Scientist: The target is a DUF4145 domain-containing protein from the Telluria group, with this sequence: MGGMRPDLLPDQQWKLMLGSFIHEFSRLEAHVFILCARSIGTDDTRKLTFGKRLDRIKASLKQQSPANSEGMLGLLREARGLAEFRNGLLHNTAFHGMGGSAPQMEEMEARLQQLELLLDALALA

The starting minibinder is: MSDEEREELAEELEEEAEENVPSNPWAERILGAYLNFLLDRFSPREVRRKFRQFRERVREISR

Predicted complex (target, then binder):
Amino acid sequence: MGGMRPDLLPDQQWKLMLGSFIHEFSRLEAHVFILCARSIGTDDTRKLTFGKRLDRIKASLKQQSPANSEGMLGLLREARGLAEFRNGLLHNTAFHGMGGSAPQMEEMEARLQQLELLLDALALA
Amino acid sequence: MSDEEREELAEELEEEAEENVPSNPWAERILGAYLNFLLDRFSPREVRRKFRQFRERVREISR
């Protein structure tokens, strides 16, 4: 998935990474939607935010399979962490200017890797 | 699978992953979660096969 383009200016590299993250995060949202809909149905799932969908999936797993849910609960925890990172990006986009790009780029790249790994794990699960 | 058998298999596969995948906190957590998912649902033979396949995918992504 879209990586670094060293031929770009730092701000352009940041925008590319941000776009890639948002695009891949929408795939995570689709997966979480499907998991939640399997538990409470499509109509009810459409009424919930992403975070509430995660809550419903976790509650269902704990009720239905408390002894056999450790792995999936771990994957959902990673999904919540990525959602929190996304929300932080929304609060900080006005301040991501040229002066702060290097540490944010490294973290953005790590978060993209986390997201890709999570999507692959969920697809195989 | 017995609790003892589960722990022995988990230790085996975790040690293999530490030798073969870059040290990266995100990768470690996702590998651990996926391993637990497999241990929750599959026989030891299937856990080994599926985890080793996923580990290779993680290596490709984490380069």

Colleague: Every structure and outcome here is computed, with nothing measured in a lab.

Scientist: What does Tyr34Phe do? The binder's tyrosine, in helix 2, rests on the target's Ala121 and Leu124.

Colleague: Predicted affinity is about the same, so the starting design remains the incumbent, our best so far. Phenylalanine keeps those contacts, which suggests that the hydroxyl adds little in this design.

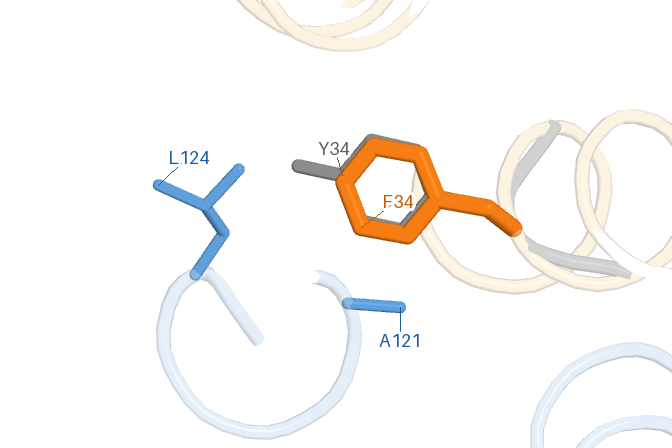
Tyr34Phe beside target Ala121 and Leu124, with the old side chain gray, the new one orange and target residues blue. Throughout, dashed lines are the polar contacts of just the one model drawn; the text follows the consensus of the predictions, so the two can differ.

Scientist: And Ser62Trp, in binder helix 3? The serine only grazes target Gln113.

Colleague: That variant underperforms in silico. Tryptophan lies against Gln113, but binder Arg41 loses its hydrogen bond to the backbone of target Asn68, and binder Arg29 comes near the like-charged target Arg111. The bulky ring may shift the binder unfavorably.

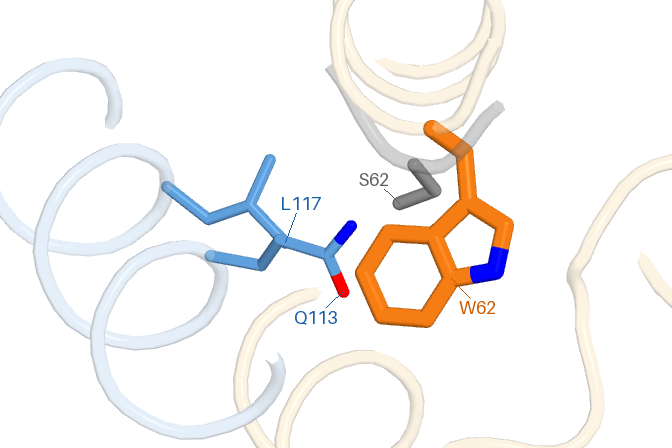
Ser62Trp with target Gln113 and Leu117.

Scientist: What about Ala33Ile with Phe54Leu? Ala33 in helix 2 sits on target Gly74 and Leu75, while Phe54 in helix 3 covers target Asp120, Ala121 and Leu124.

Colleague: Predicted affinity falls sharply. The binder cannot be placed reliably, so there are no new contacts to read. A branched isoleucine might crowd the target helix, and leucine might cover less than the ring, but their effects can't be separated.

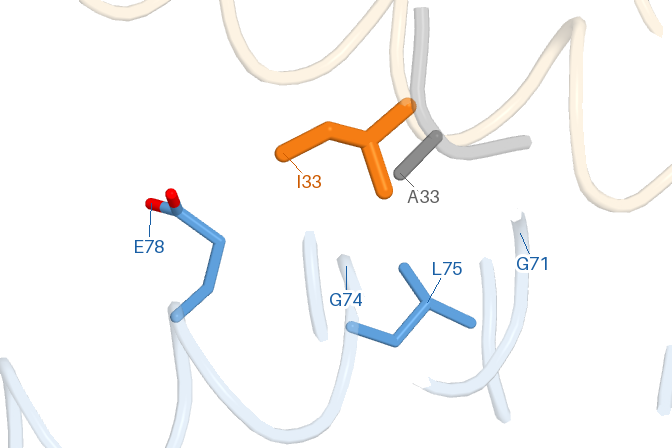
Ala33Ile with target Gly71, Gly74, Leu75 and Glu78.

Scientist: How do Trp26Gln and Arg29His fare together? In helix 2, Trp26 touches target Ala110, Arg111 and Gln114, and Arg29 forms a salt bridge with target Glu78.

Colleague: The variant roughly ties in silico, and the incumbent stays. Gln26 touches only Gln114, and His29 meets Glu78 without the salt bridge. Either those lost contacts matter little, or a gain at one position offsets a loss at the other.

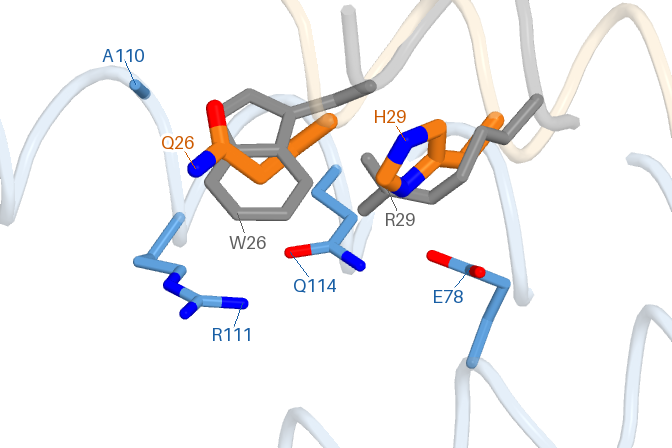
Trp26Gln and Arg29His with target Glu78, Ala110, Arg111 and Gln114.

Scientist: Take Ala33Leu with Tyr34Phe, where the alanine meets target Gly74 and Leu75, and the tyrosine Ala121 and Leu124.

Colleague: It underperforms in silico by a wide margin. Leu33 adds target Glu78 and Phe34 adds Ala125, yet binder Ile30, Asn36 and Arg41 lose contacts with target Leu118, Glu70 and Asn68, respectively. Since Tyr34Phe alone is neutral, leucine is the likelier cause, perhaps by wedging a greasy branch beside the charged Glu78.

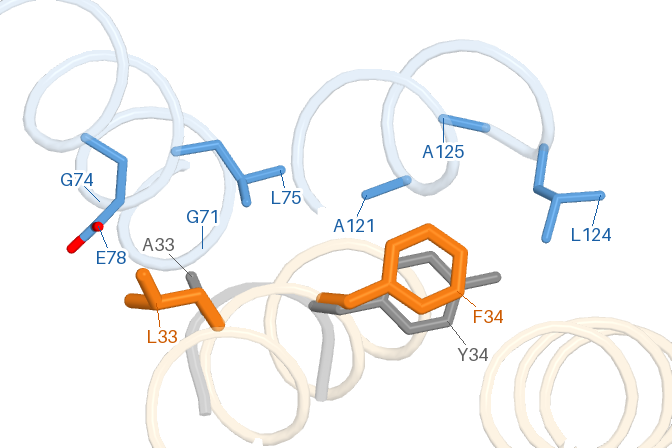
Ala33Leu and Tyr34Phe with target Gly74, Leu75, Glu78, Ala121, Leu124 and Ala125.

Scientist: What happens with Trp26Ser, replacing the ring that lies on target Ala110, Arg111 and Gln114?

Colleague: Predicted affinity rises, and this becomes the incumbent. Serine touches only Gln114, and binder Arg41 loses its hydrogen bond to target Asn68, so the contacts don't explain the gain. Possibly a small polar residue suits this largely polar patch better than a bulky ring.

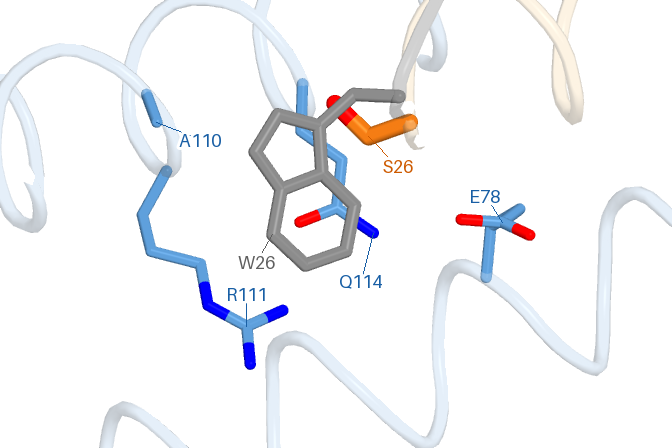
Trp26Ser with target Glu78, Ala110, Arg111 and Gln114.

Scientist: On that background, what of Ala33His with Arg41Asn, both in helix 2? Ala33 still sits on target Gly74 and Leu75, while Arg41 now just brushes target Asn68.

Colleague: The pair outperforms the incumbent in silico, and both substitutions carry forward. His33 keeps alanine's contacts and hydrogen-bonds to target Glu78, while Asn41 hardly reaches Asn68. A flat, polar ring may suit a spot beside glutamate better than leucine or isoleucine does, though Arg41Asn could also contribute.

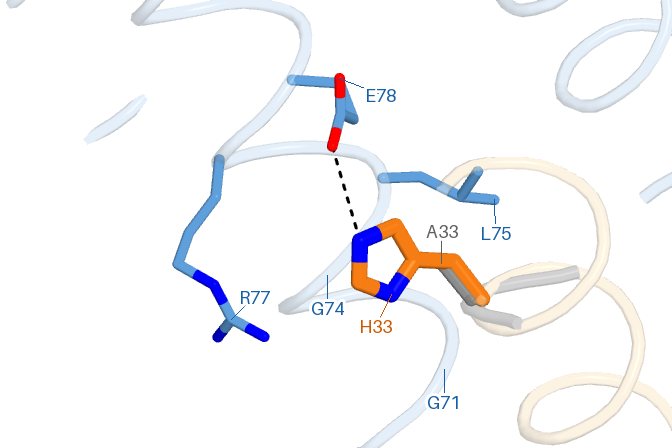
Ala33His with target Gly71, Gly74, Leu75, Arg77 and Glu78.

Scientist: And Val58Phe? That valine in helix 3 leans on target Leu117.

Colleague: Predicted affinity falls. Phenylalanine touches the same leucine and gains no other partner. The contacts show no clear cause, although the ring may be too large for a space that valine already fills.

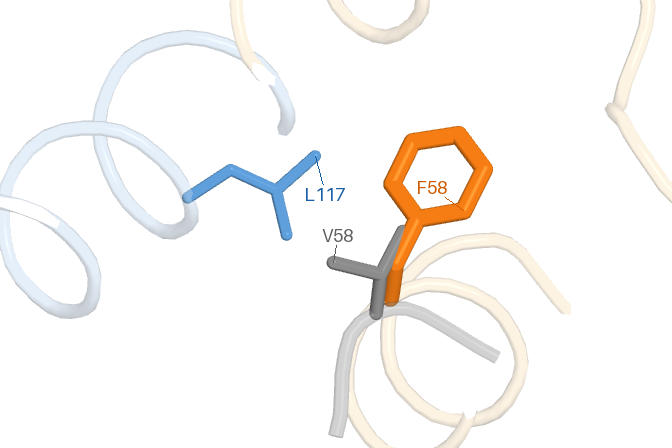
Val58Phe with target Leu117.

Scientist: How about Ser26Gln with Phe54Leu? Ser26 touches target Gln114, and Phe54 spans target Asp120, Ala121 and Leu124.

Colleague: This one underperforms in silico. Gln26 adds target Ala110, but Leu54 lets go of Leu124, which binder Lys50 and Gln53 now contact. Binder Asp40 also loses its hydrogen bonds to the backbone of target Glu70 and Gly71. Removing the ring may reseat the binder, but either substitution could be responsible.

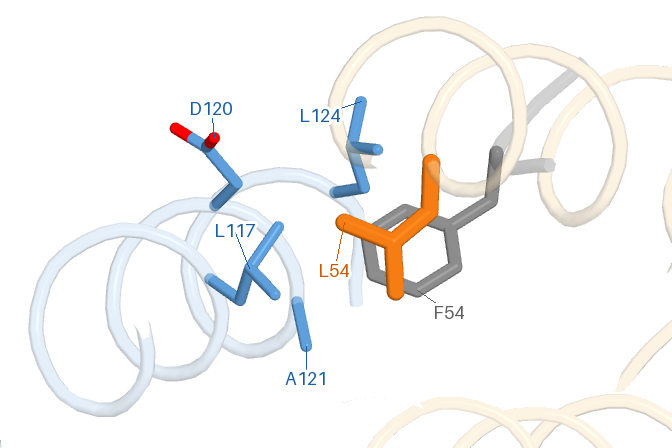
Phe54Leu with target Leu117, Asp120, Ala121 and Leu124.

Scientist: What does Phe54Asn do alone, at that same patch of target Asp120, Ala121 and Leu124?

Colleague: Predicted affinity falls. Asparagine hydrogen-bonds to Asp120 and still touches Leu124, but leaves Ala121, and binder Arg29 fits less closely against target Glu78. An added hydrogen bond apparently doesn't repay the loss of a broad hydrophobic face.

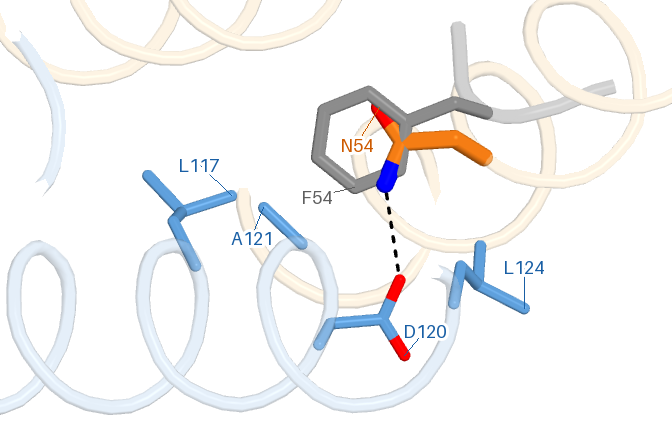
Phe54Asn with target Leu117, Asp120, Ala121 and Leu124.

Scientist: And Phe37Ile, in helix 2? That ring contacts target Gly71, Met72 and Ala125.

Colleague: There is little change in predicted affinity, so Phe37 stays. Isoleucine keeps those partners and adds target Leu75, while binder Asp40 loses its hydrogen bonds to the target backbone. This site seems to accept hydrophobic bulk without needing an aromatic ring.

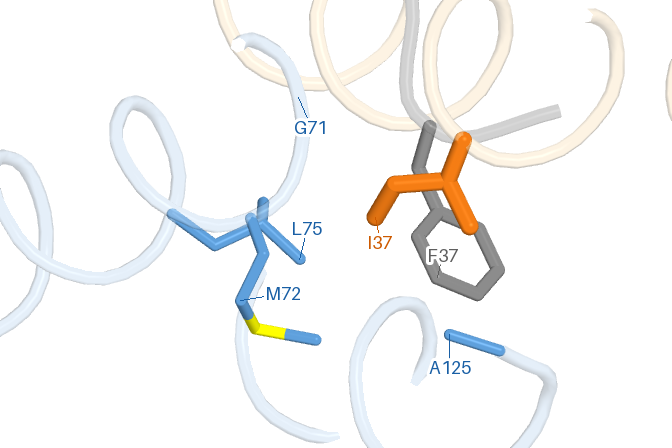
Phe37Ile with target Gly71, Met72, Leu75 and Ala125.

Scientist: What about Arg29Ala? The arginine lies along target Glu78 and pairs with its charge.

Colleague: The variant underperforms in silico. Alanine scarcely reaches Glu78, the salt bridge is gone, and binder Phe54 slips off target Leu124. The charge pair probably helps, although the earlier tie with histidine and Trp26Gln suggests that simply reaching Glu78 may count too.

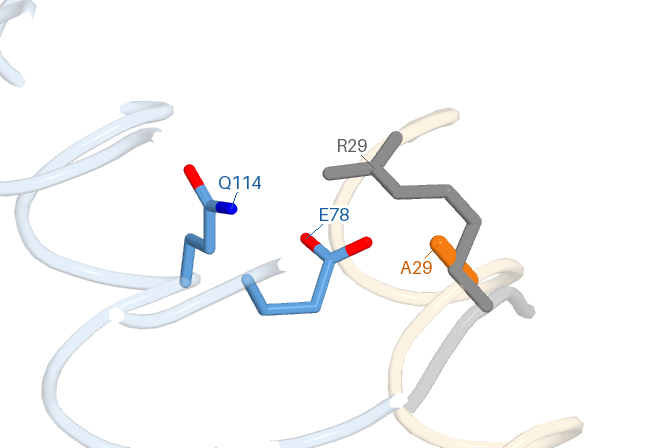
Arg29Ala with target Glu78 and Gln114.

Scientist: Consider Asn36Gln with Ser62Leu. In the incumbent, Asn36 in helix 2 only skims target Glu70 and Gly71, as Ser62 does target Gln113.

Colleague: Predicted affinity rises, making this the incumbent. Gln36 settles against Glu70 and Gly71, while Leu62 remains marginal. Binder Tyr34 gains contact with target Ala125 and a hydrogen bond to the Leu124 backbone, though binder Arg57 sits less snugly on target Asp120. Glutamine's extra reach is a plausible cause, but no variant isolates it.

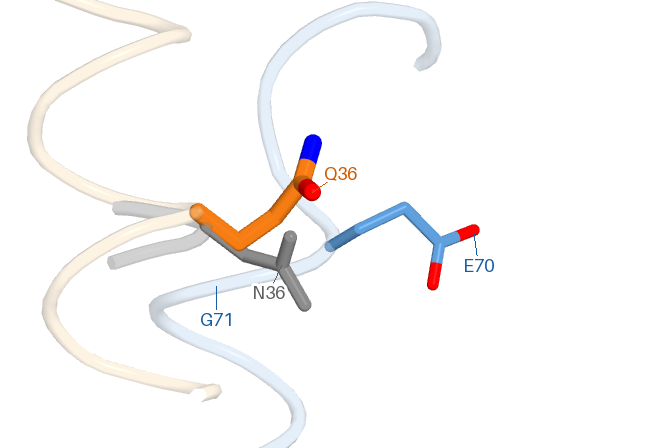
Asn36Gln with target Glu70 and Gly71.

Scientist: How does Asn24Leu with Ile30Thr fare? Asn24, in a loop, hardly meets target Gln113. Ile30 in helix 2 nestles among target Glu78, Gln114, Leu117 and Leu118.

Colleague: Predicted affinity falls steeply. Leu24 stays peripheral, Thr30 retains only Leu117, and binder Tyr34 loses its newly gained contacts. The smaller, more polar threonine probably underfills a leucine-lined site, though the loop substitution may share the blame.

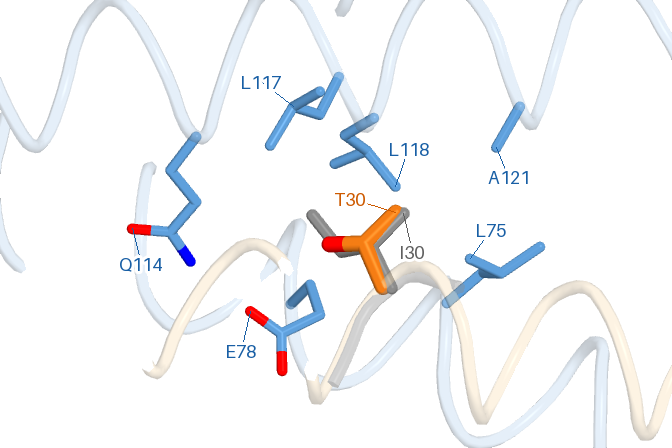
Ile30Thr with target Leu75, Glu78, Gln114, Leu117, Leu118 and Ala121.

Scientist: And Lys50Arg with Phe54Val, both in helix 3? Lys50 grazes target Leu124, and Phe54 covers target Asp120, Ala121 and Leu124.

Colleague: Together they underperform in silico. Arg50 still makes little contact, and Val54 keeps only Leu124, which binder Arg57 now also touches. Valine looks too short to span the patch under the ring.

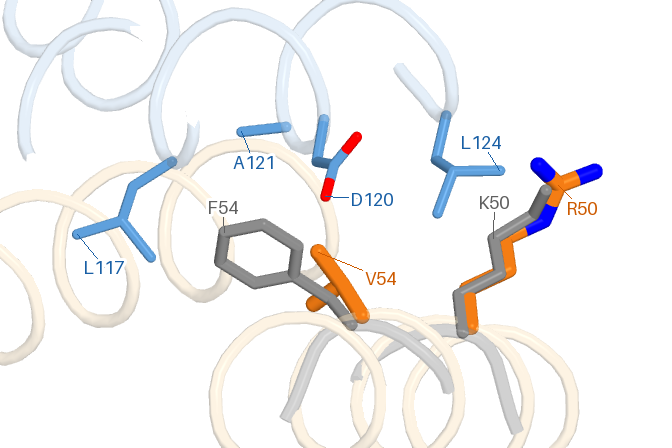
Phe54Val and Lys50Arg with target Leu117, Asp120, Ala121 and Leu124.

Scientist: What does Lys50Arg do alone, given the lysine's faint contact with target Leu124?

Colleague: Predicted affinity holds about level, and the incumbent stays. Arginine is just as peripheral, and binder Tyr34 loses its hydrogen bond to Leu124 and its contact with target Ala125 at no evident cost. That points to Phe54Val as the cause of the previous drop.

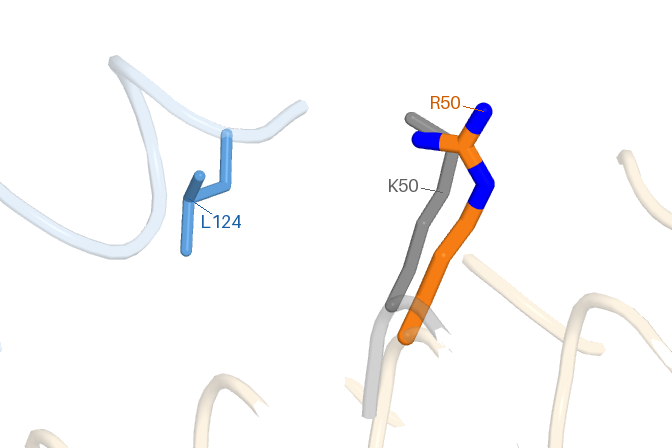
Lys50Arg with target Leu124.

Scientist: Which design is best overall?

Colleague: The one carrying Trp26Ser, Ala33His, Asn36Gln, Arg41Asn and Ser62Leu. It far outperforms the start in silico, and its interface is predicted with confidence. Its sequence is: MSDEEREELAEELEEEAEENVPSNPSAERILGHYLQFLLDNFSPREVRRKFRQFRERVREILR

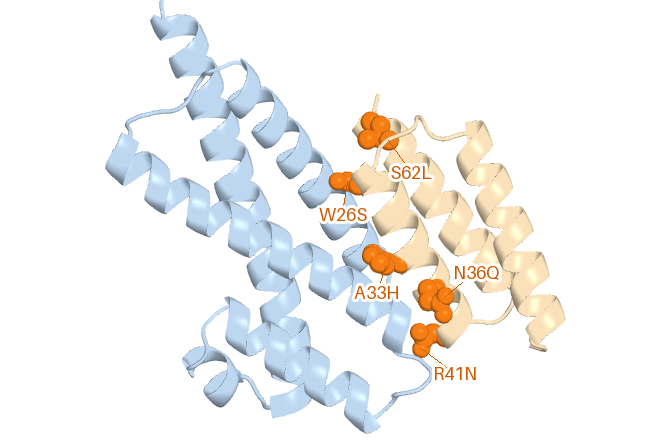
The whole final complex, with the target pale blue, the binder pale orange and side chains that differ from the start as orange spheres.

Scientist: So what does this target want from a binder?

Colleague: The predictions favor a fitted hydrophobic center on binder helices 2 and 3. Ile30 lies against target Leu117 and Leu118, Phe54 across Ala121 and Leu124, and a compact Val58 on Leu117. Binder position 34 accepts tyrosine or phenylalanine, at least in the starting design, and position 37 accepts phenylalanine or isoleucine.

Around that center they favor polar side chains: a small serine at 26, Arg29 and His33 facing target Glu78, and Gln36 reaching target Glu70 and Gly71. Support for His33 and Gln36 comes only from paired substitutions, and the histidine's hydrogen bond is absent from the final model, so its fit may matter more than that bond.

They disfavor smaller residues at 54, alanine at 29, phenylalanine at 58 and tryptophan at 26 or 62. Threonine at 30 and leucine or isoleucine at 33 are probably also best avoided. More contact at one position is no guarantee of higher predicted affinity, especially when contacts elsewhere are lost.